# Designing a nanobody against dihydroneopterin aldolase

This site on dihydroneopterin aldolase from Actinomycetes posed a mixed chemical problem. Aromatic and aliphatic side chains, which favor burial, lay beside carboxylates and exposed backbone, which need polar partners once water is displaced. A binder had to accommodate both.

Target sequence: MTDSISLRSLKVRGNHGWFDFERVEGQEFVIDAVLEMDLALAAATDDLADTFSYIDLGEKLQEIVAGEPVKLIETLAERLVAACLSDQRVSAATITVHKPQAQLPFQFEDVAVTIRREQQPQQSA

Starting nanobody (VHH): QVQLVESGGGLVQPGGSLRLSCAASGFTFDYIIVGWYRQAPGKQRELVARFSSDGDTKYADSVKGRFTISGDNAKNTVYLQMNSLKPEDTAVYYCNALLYKIGPRLEMFEYWGQGTQVTVSS

Folding the sequences together gives this model.
Amino acid sequence: MTDSISLRSLKVRGNHGWFDFERVEGQEFVIDAVLEMDLALAAATDDLADTFSYIDLGEKLQEIVAGEPVKLIETLAERLVAACLSDQRVSAATITVHKPQAQLPFQFEDVAVTIRREQQPQQSA
Amino acid sequence: QVQLVESGGGLVQPGGSLRLSCAASGFTFDYIIVGWYRQAPGKQRELVARFSSDGDTKYADSVKGRFTISGDNAKNTVYLQMNSLKPEDTAVYYCNALLYKIGPRLEMFEYWGQGTQVTVSS
Repeated sequence: MTDSISLRSLKVRGNHGWFDFERVEGQEFVIDAVLEMDLALAAATDDLADTFSYIDLGEKLQEIVAGEPVKLIETLAERLVAACLSDQRVSAATITVHKPQAQLPFQFEDVAVTIRREQQPQQSA
Repeated sequence: QVQLVESGGGLVQPGGSLRLSCAASGFTFDYIIVGWYRQAPGKQRELVARFSSDGDTKYADSVKGRFTISGDNAKNTVYLQMNSLKPEDTAVYYCNALLYKIGPRLEMFEYWGQGTQVTVSS
């Protein structure tokens, strides 16, 4: 296990869903993000310039979830994880998209999709 | 083929009552979720009330205490009792149904009715 930064239970209203009623009503999605990265430099320098901005991350994830609807939460998760990996310091990111208000034919507390993606190797030197 | 038929709309004076019905036909379902939505001219369609066969209900804030959604699962029919009607309740009311068939695979279907007009006016 490597070092990580977590942003847990980010609650954002969005209109994602397979059914038309979901796009009409919208619903609250809950996002967990875990970003794997080396934290040693920031810890050693105690310098804001050397840390990852989880404030900027939270704002970006909110924009994506509140933005253009998609049909599957797998698709939403891919978009969110791609945003996490836009910073090359992130070696891997894990996104969970929770849809606790999904209308299903059984009782449950939550339904979620979790994906993990690794950073693409940087080209050239 | 499943069809949704809304009925019970009409013209009513402020303070009056109407009862809307949404009947599904075409085949038998193991689970049903029915929502009533409404759309006034120039406005987006909005949720009014939702009912599931488990008995769970949800209401828009603007109708809480005045409207009641209920179901008859044996008839695949859901009712919307609308009391204390106001001019701002004037809209076309649409039924939406989520129909689930549980078998070797879960099958899910969504249907919209064609709408029934409710007009609340002196």

Numbering runs sequentially along each chain and follows no antibody scheme. Every structure and every effect on binding described here was computed, not measured.

At the start, the binder's CDR3 covered target Phe19, Asp20 and Phe21 and, together with CDR1, reached target Gln103 and Pro105. Framework Tyr37 and Leu47 and CDR2 Arg50 gathered around target Glu25. Each variant was built on, and compared with, the best design so far, called the incumbent.

## The periphery and the base of CDR3

The binder was first altered by Asp56Thr, and its predicted grip tightened. Neither side chain at this CDR2 position touched the target consistently, and binder Tyr37 lost its packing against target Glu25, so the contacts did not explain the gain. Removing a negative charge near an acidic site may have helped. This variant became the incumbent.

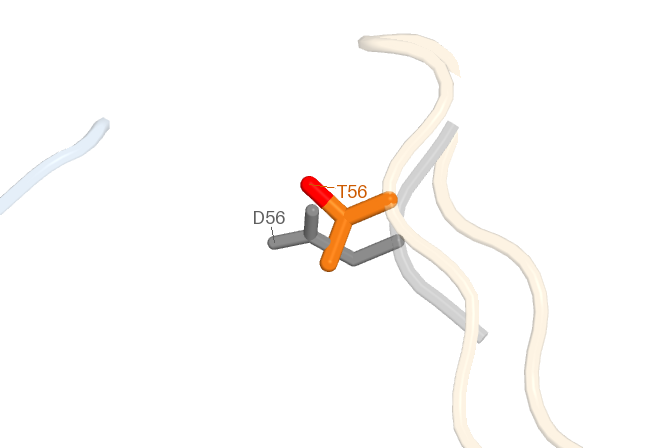
Asp56Thr, with no target residue near enough to draw; close-ups show old side chains in gray, new ones in orange and target residues in blue. The close-ups each come from a single predicted structure, whose polar contacts are dashed; the discussion ignores those that don't recur across predictions.

Set against the incumbent, the Asn96Pro variant was predicted to bind more weakly. Asn96, at the base of CDR3, had grazed target Phe21, whereas proline made no lasting contact. CDR1 also rearranged its contacts, with Tyr31 releasing target Pro105 and Ile33 releasing target Gln103 as Asp30 and Ile32 engaged. Proline's constrained backbone may have disturbed how the loops sat.

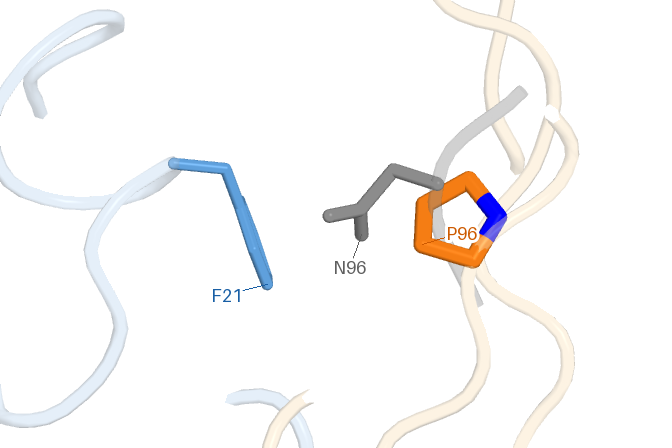
Asn96Pro, shown with target Phe21.

## CDR2 and CDR3 along the target's loops

With Ile32Asn/Ser53Val/Phe109Tyr, the binder appeared in the model to hold the target more tightly. Positions 32 in CDR1 and 109 in CDR3 had no steady contact before or after. In CDR2, Ser53 had been equally detached, but Val53 lay against target Gln103 and Leu104 and formed a backbone hydrogen bond to Gln103. Valine was thus the likeliest contributor, although no variant isolated it. All three changes were carried forward.

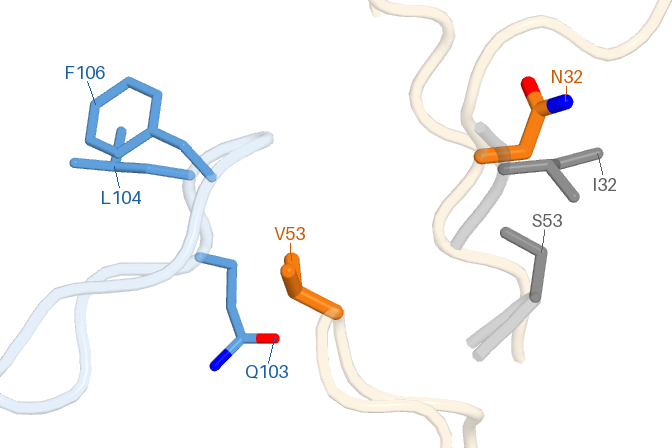
Ser53Val and Ile32Asn with target Gln103, Leu104 and Phe106, the old binder laid onto the new pose.

Following Asn96Val, expected affinity decreased. Valine gave up the light touch on target Phe21, and binder Trp112 lost a hydrogen bond to target Asp20. As with proline, a small polar residue had been replaced by a nonpolar one, suggesting that asparagine helped organize this region.

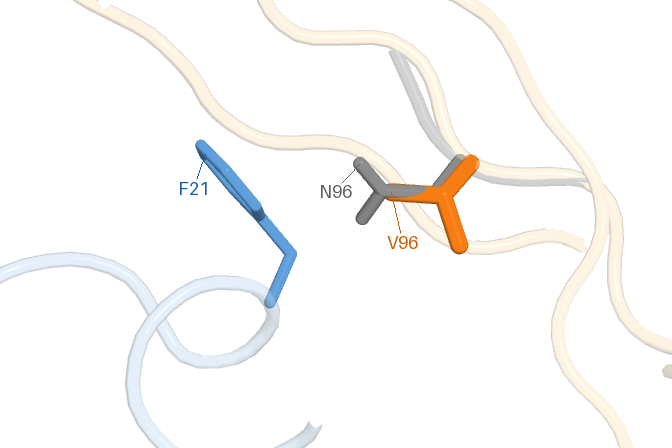
Asn96Val beside target Phe21.

Against the incumbent, Leu98Ala was predicted to make a better binder. Despite its size, alanine in CDR3 still touched target Phe19 and Phe21. Binder Leu106 left target Pro105, but Ile33 now reached target Phe21, and Tyr100 reached target Phe19 and Leu104. Trimming the side chain apparently let its neighbors settle closer. This variant became the incumbent.

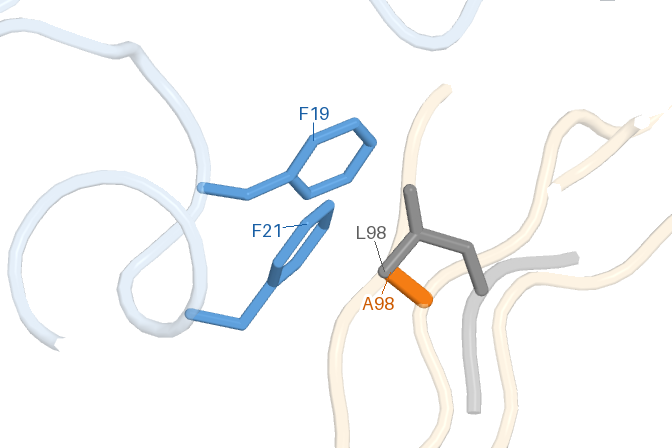
Leu98Ala with target Phe19 and Phe21.

The computed affinity conferred by Val53Leu roughly equaled that of the incumbent. Leucine kept the backbone hydrogen bond and the contacts with target Gln103 and Leu104. Either aliphatic residue seemed adequate, and valine stayed.

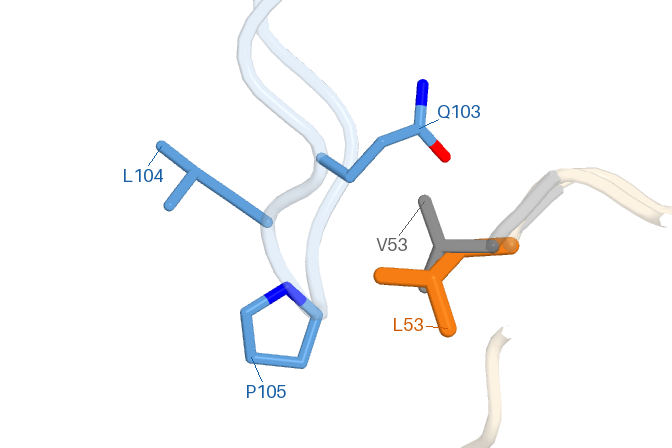
Val53Leu with target Gln103, Leu104 and Pro105.

The binder was next altered by Ser52Leu, which loosened its modelled grip. Serine in CDR2 had only brushed target Gln103, while leucine pressed against it. The added contact did not account for the loss, though a bulky hydrocarbon may be a poor neighbor for that polar amide.

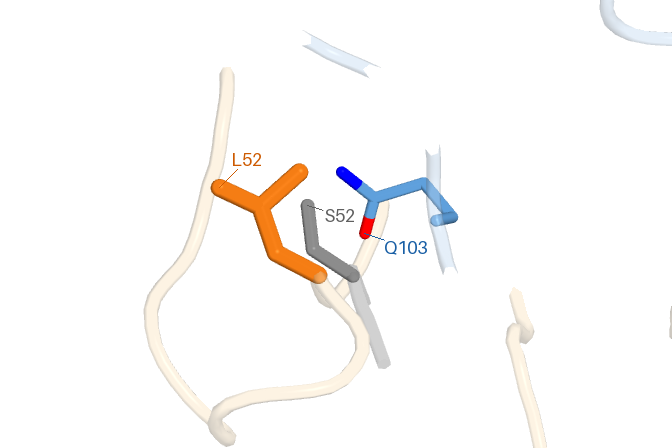
Ser52Leu next to target Gln103.

The Ile33Leu/Ser52Asp/Ala98Leu variant was predicted to bind more weakly than the incumbent. Leu33 retained isoleucine's contacts with target Phe21 and Gln103, and Asp52 leaned on Gln103. Leu98 touched target Phe19 but no longer Phe21, while binder Tyr100 lost Phe19 and Met108 lost target Trp18. This fitted the earlier preference for alanine at 98, but the other changes could have contributed.

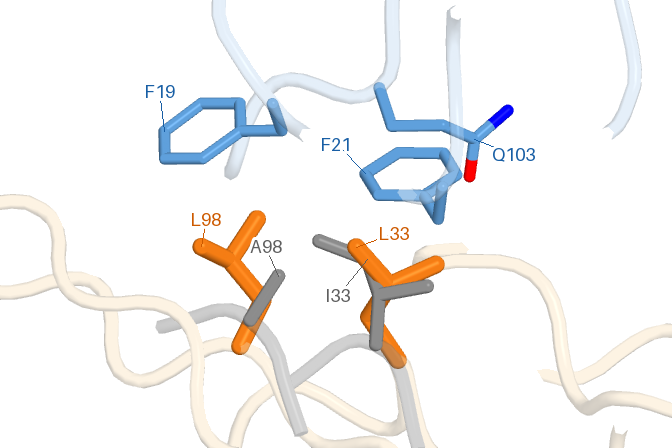
Ile33Leu and Ala98Leu with target Phe19, Phe21 and Gln103.

With Tyr109Asp, the modelled binder appeared to hold on about as tightly. Both residues merely skimmed target Phe19. Indifference to swapping a ring for a carboxylate suggested that this CDR3 side chain contributed little, and tyrosine was retained.

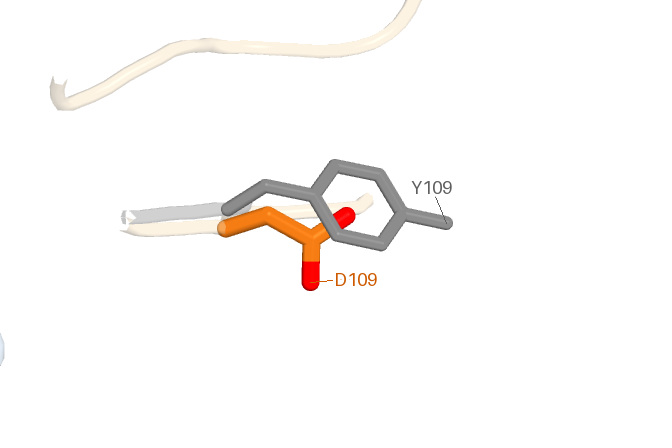
Tyr109Asp, with no target residue close enough to be drawn.

## Around the target's acidic residues

After Arg50Tyr, predicted affinity fell sharply. Arginine in CDR2 had rested against target Glu25 and formed a salt bridge with it. The variant could not be placed reliably on the target, so its contacts were unknown. Tyrosine is neutral, and losing the charge pair was a plausible cause.

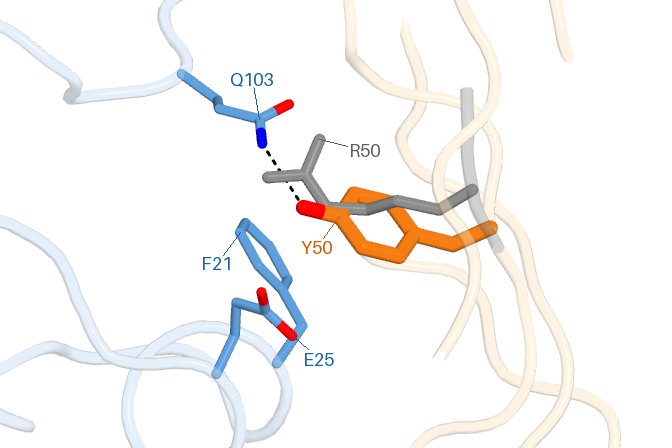
Arg50Tyr with target Phe21, Glu25 and Gln103.

Relative to the incumbent, Arg50Lys/Tyr100His/Glu110Arg was predicted to leave a far poorer binder. Again no trustworthy complex emerged. The changes touched Arg50's salt bridge, Tyr100's broad contact with both target loops, and Glu110's hydrogen bonds to the backbone of target Asp20 and Phe21. Lysine kept the positive charge, though not arginine's flat guanidinium group, and the loss could not be assigned to any single change.

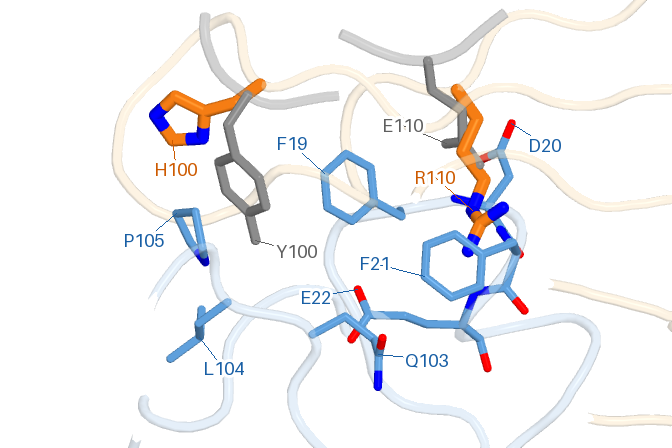
Tyr100His and Glu110Arg laid onto the earlier design's pose, with target Phe19, Asp20, Phe21 and Gln103 to Pro105.

## The aromatic patch and its borders

The computed affinity of Ser52Asn/Leu99Ile/Tyr100Phe about matched the incumbent's. Asn52 made fuller contact with target Gln103 than serine had, and Ile99, like leucine, only grazed target Phe19. Phe100 lost tyrosine's hydrogen bond to the Gln103 backbone but still covered target Phe19, Gln103, Leu104 and Pro105. The ring therefore seemed more important than the hydroxyl, unless the other changes compensated. None was kept.

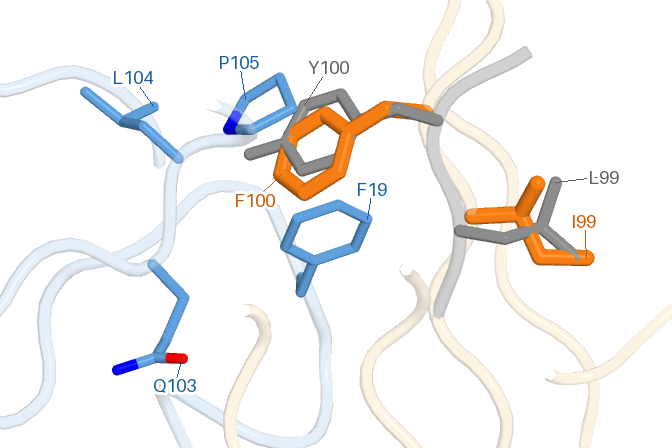
Tyr100Phe and Leu99Ile with target Phe19, Gln103, Leu104 and Pro105.

The binder was then altered by Glu110Trp, and its predicted hold weakened. Tryptophan in CDR3 contacted target Trp18, Phe19 and Asp20 and removed a negative charge from beside Asp20, but it forfeited the hydrogen bonds to the backbone of Asp20 and Phe21. A carboxylate is a good acceptor for backbone NH groups, and those bonds apparently outweighed the charge repulsion.

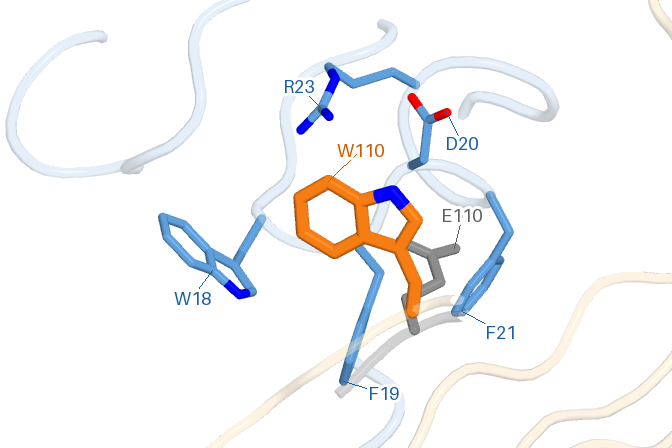
Glu110Trp with target Trp18, Phe19, Asp20, Phe21 and Arg23.

Compared with the incumbent, the Asn96Phe variant was expected to bind less well. Phenylalanine made firmer contact with target Phe21 than asparagine had, while binder Val53 lost target Leu104. Proline, valine and phenylalanine had now all fallen short, pointing to a structural role for asparagine that its target contacts did not reveal.

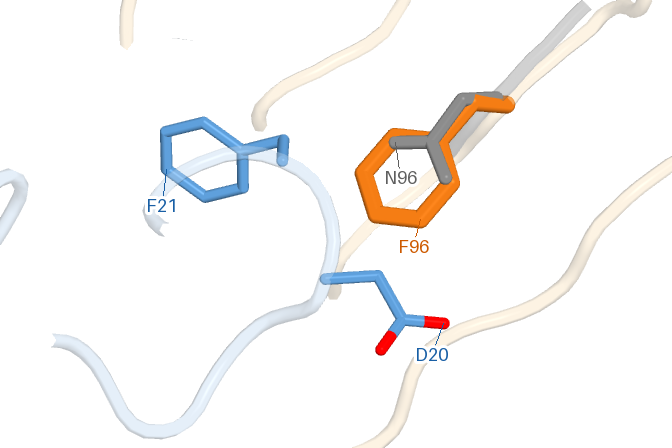
Asn96Phe with target Asp20 and Phe21.

With Ala98Tyr, the binder appeared less tightly bound in the model. Tyrosine kept target Phe19 and Phe21 and added Gln103, but binder Ile33 lost the Phe21 contact it had shown when alanine was introduced. Bulk at 98 again seemed to obstruct neighboring side chains.

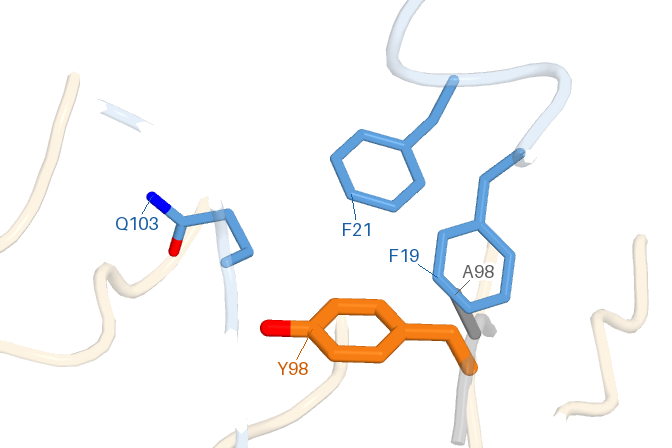
Ala98Tyr with target Phe19, Phe21 and Gln103.

## Charged and polar contacts across the site

With Ile33Asp/Arg50Ile/Ala98Thr, expected affinity dropped steeply. No dependable binding pose was found. Aspartate put a charge where Ile33 had met target Phe21 and Gln103, isoleucine could not replace the salt bridge to target Glu25, and threonine enlarged position 98. Any of these might have hurt, although every variant lacking Arg50 had fared similarly.

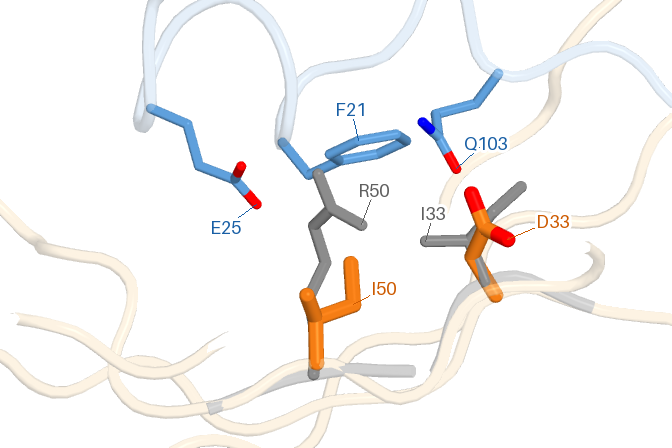
Arg50Ile and Ile33Asp laid onto the earlier design's pose, with target Phe21, Glu25 and Gln103.

Against the incumbent, Val53Pro/Lys58Arg/Glu110Ser was predicted to give a poorer binder. Arg58 in CDR2 preserved lysine's salt bridge to target Glu25 and its proximity to the like-charged target Arg13. Pro53, which has no backbone NH, kept target Leu104 but lost both the hydrogen bond and the contact with Gln103. Ser110 bonded to target Asp20 but lacked glutamate's backbone bonds. New hydrogen bonds from binder Arg50 and Ser52 to target Gln103 seemingly did not offset these losses.

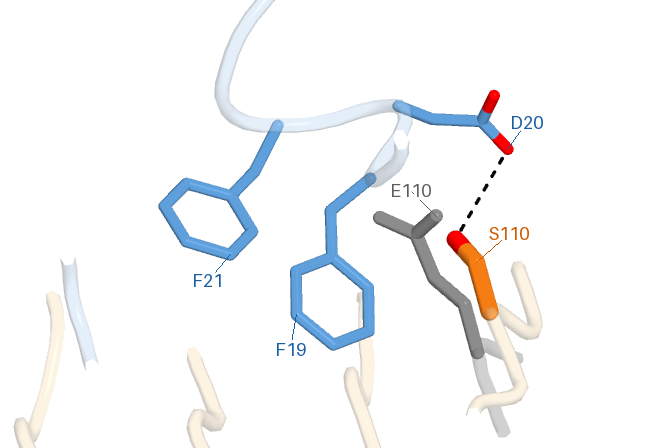
Glu110Ser with target Phe19, Asp20 and Phe21.

## The whole interface

The best design carried Ile32Asn/Ser53Val/Asp56Thr/Leu98Ala/Phe109Tyr. It was predicted to bind far better than the starting nanobody, with a confidently modelled interface.

Final sequence: QVQLVESGGGLVQPGGSLRLSCAASGFTFDYNIVGWYRQAPGKQRELVARFSVDGTTKYADSVKGRFTISGDNAKNTVYLQMNSLKPEDTAVYYCNAALYKIGPRLEMYEYWGQGTQVTVSS

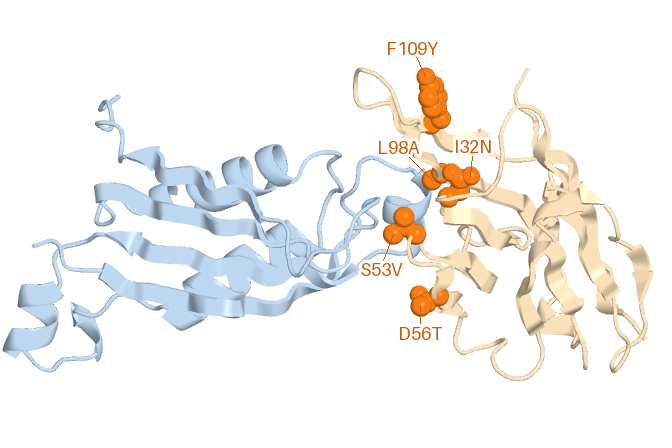
The final complex, with the target in pale blue, the binder in pale orange and side chains that differ from the start as orange spheres.

The predictions favored arginine at binder position 50 to pair with target Glu25, accompanied by Tyr37, Leu47 and Lys58. They favored glutamate at 110 to accept hydrogen bonds from the backbone of target Asp20 and Phe21. Over target Phe19 and Phe21, they preferred a small residue at 98, leaving room for Ile33 and for tyrosine, or perhaps phenylalanine, at 100. Valine or leucine at 53 suited target Gln103 and Leu104, and threonine was preferred to aspartate at 56.

They argued against replacing Arg50 or Glu110, adding bulk at 98, putting leucine at 52 or a nonpolar residue at 96, and, less certainly, using proline at 53. At this site, larger side chains often added contacts without improving predicted binding.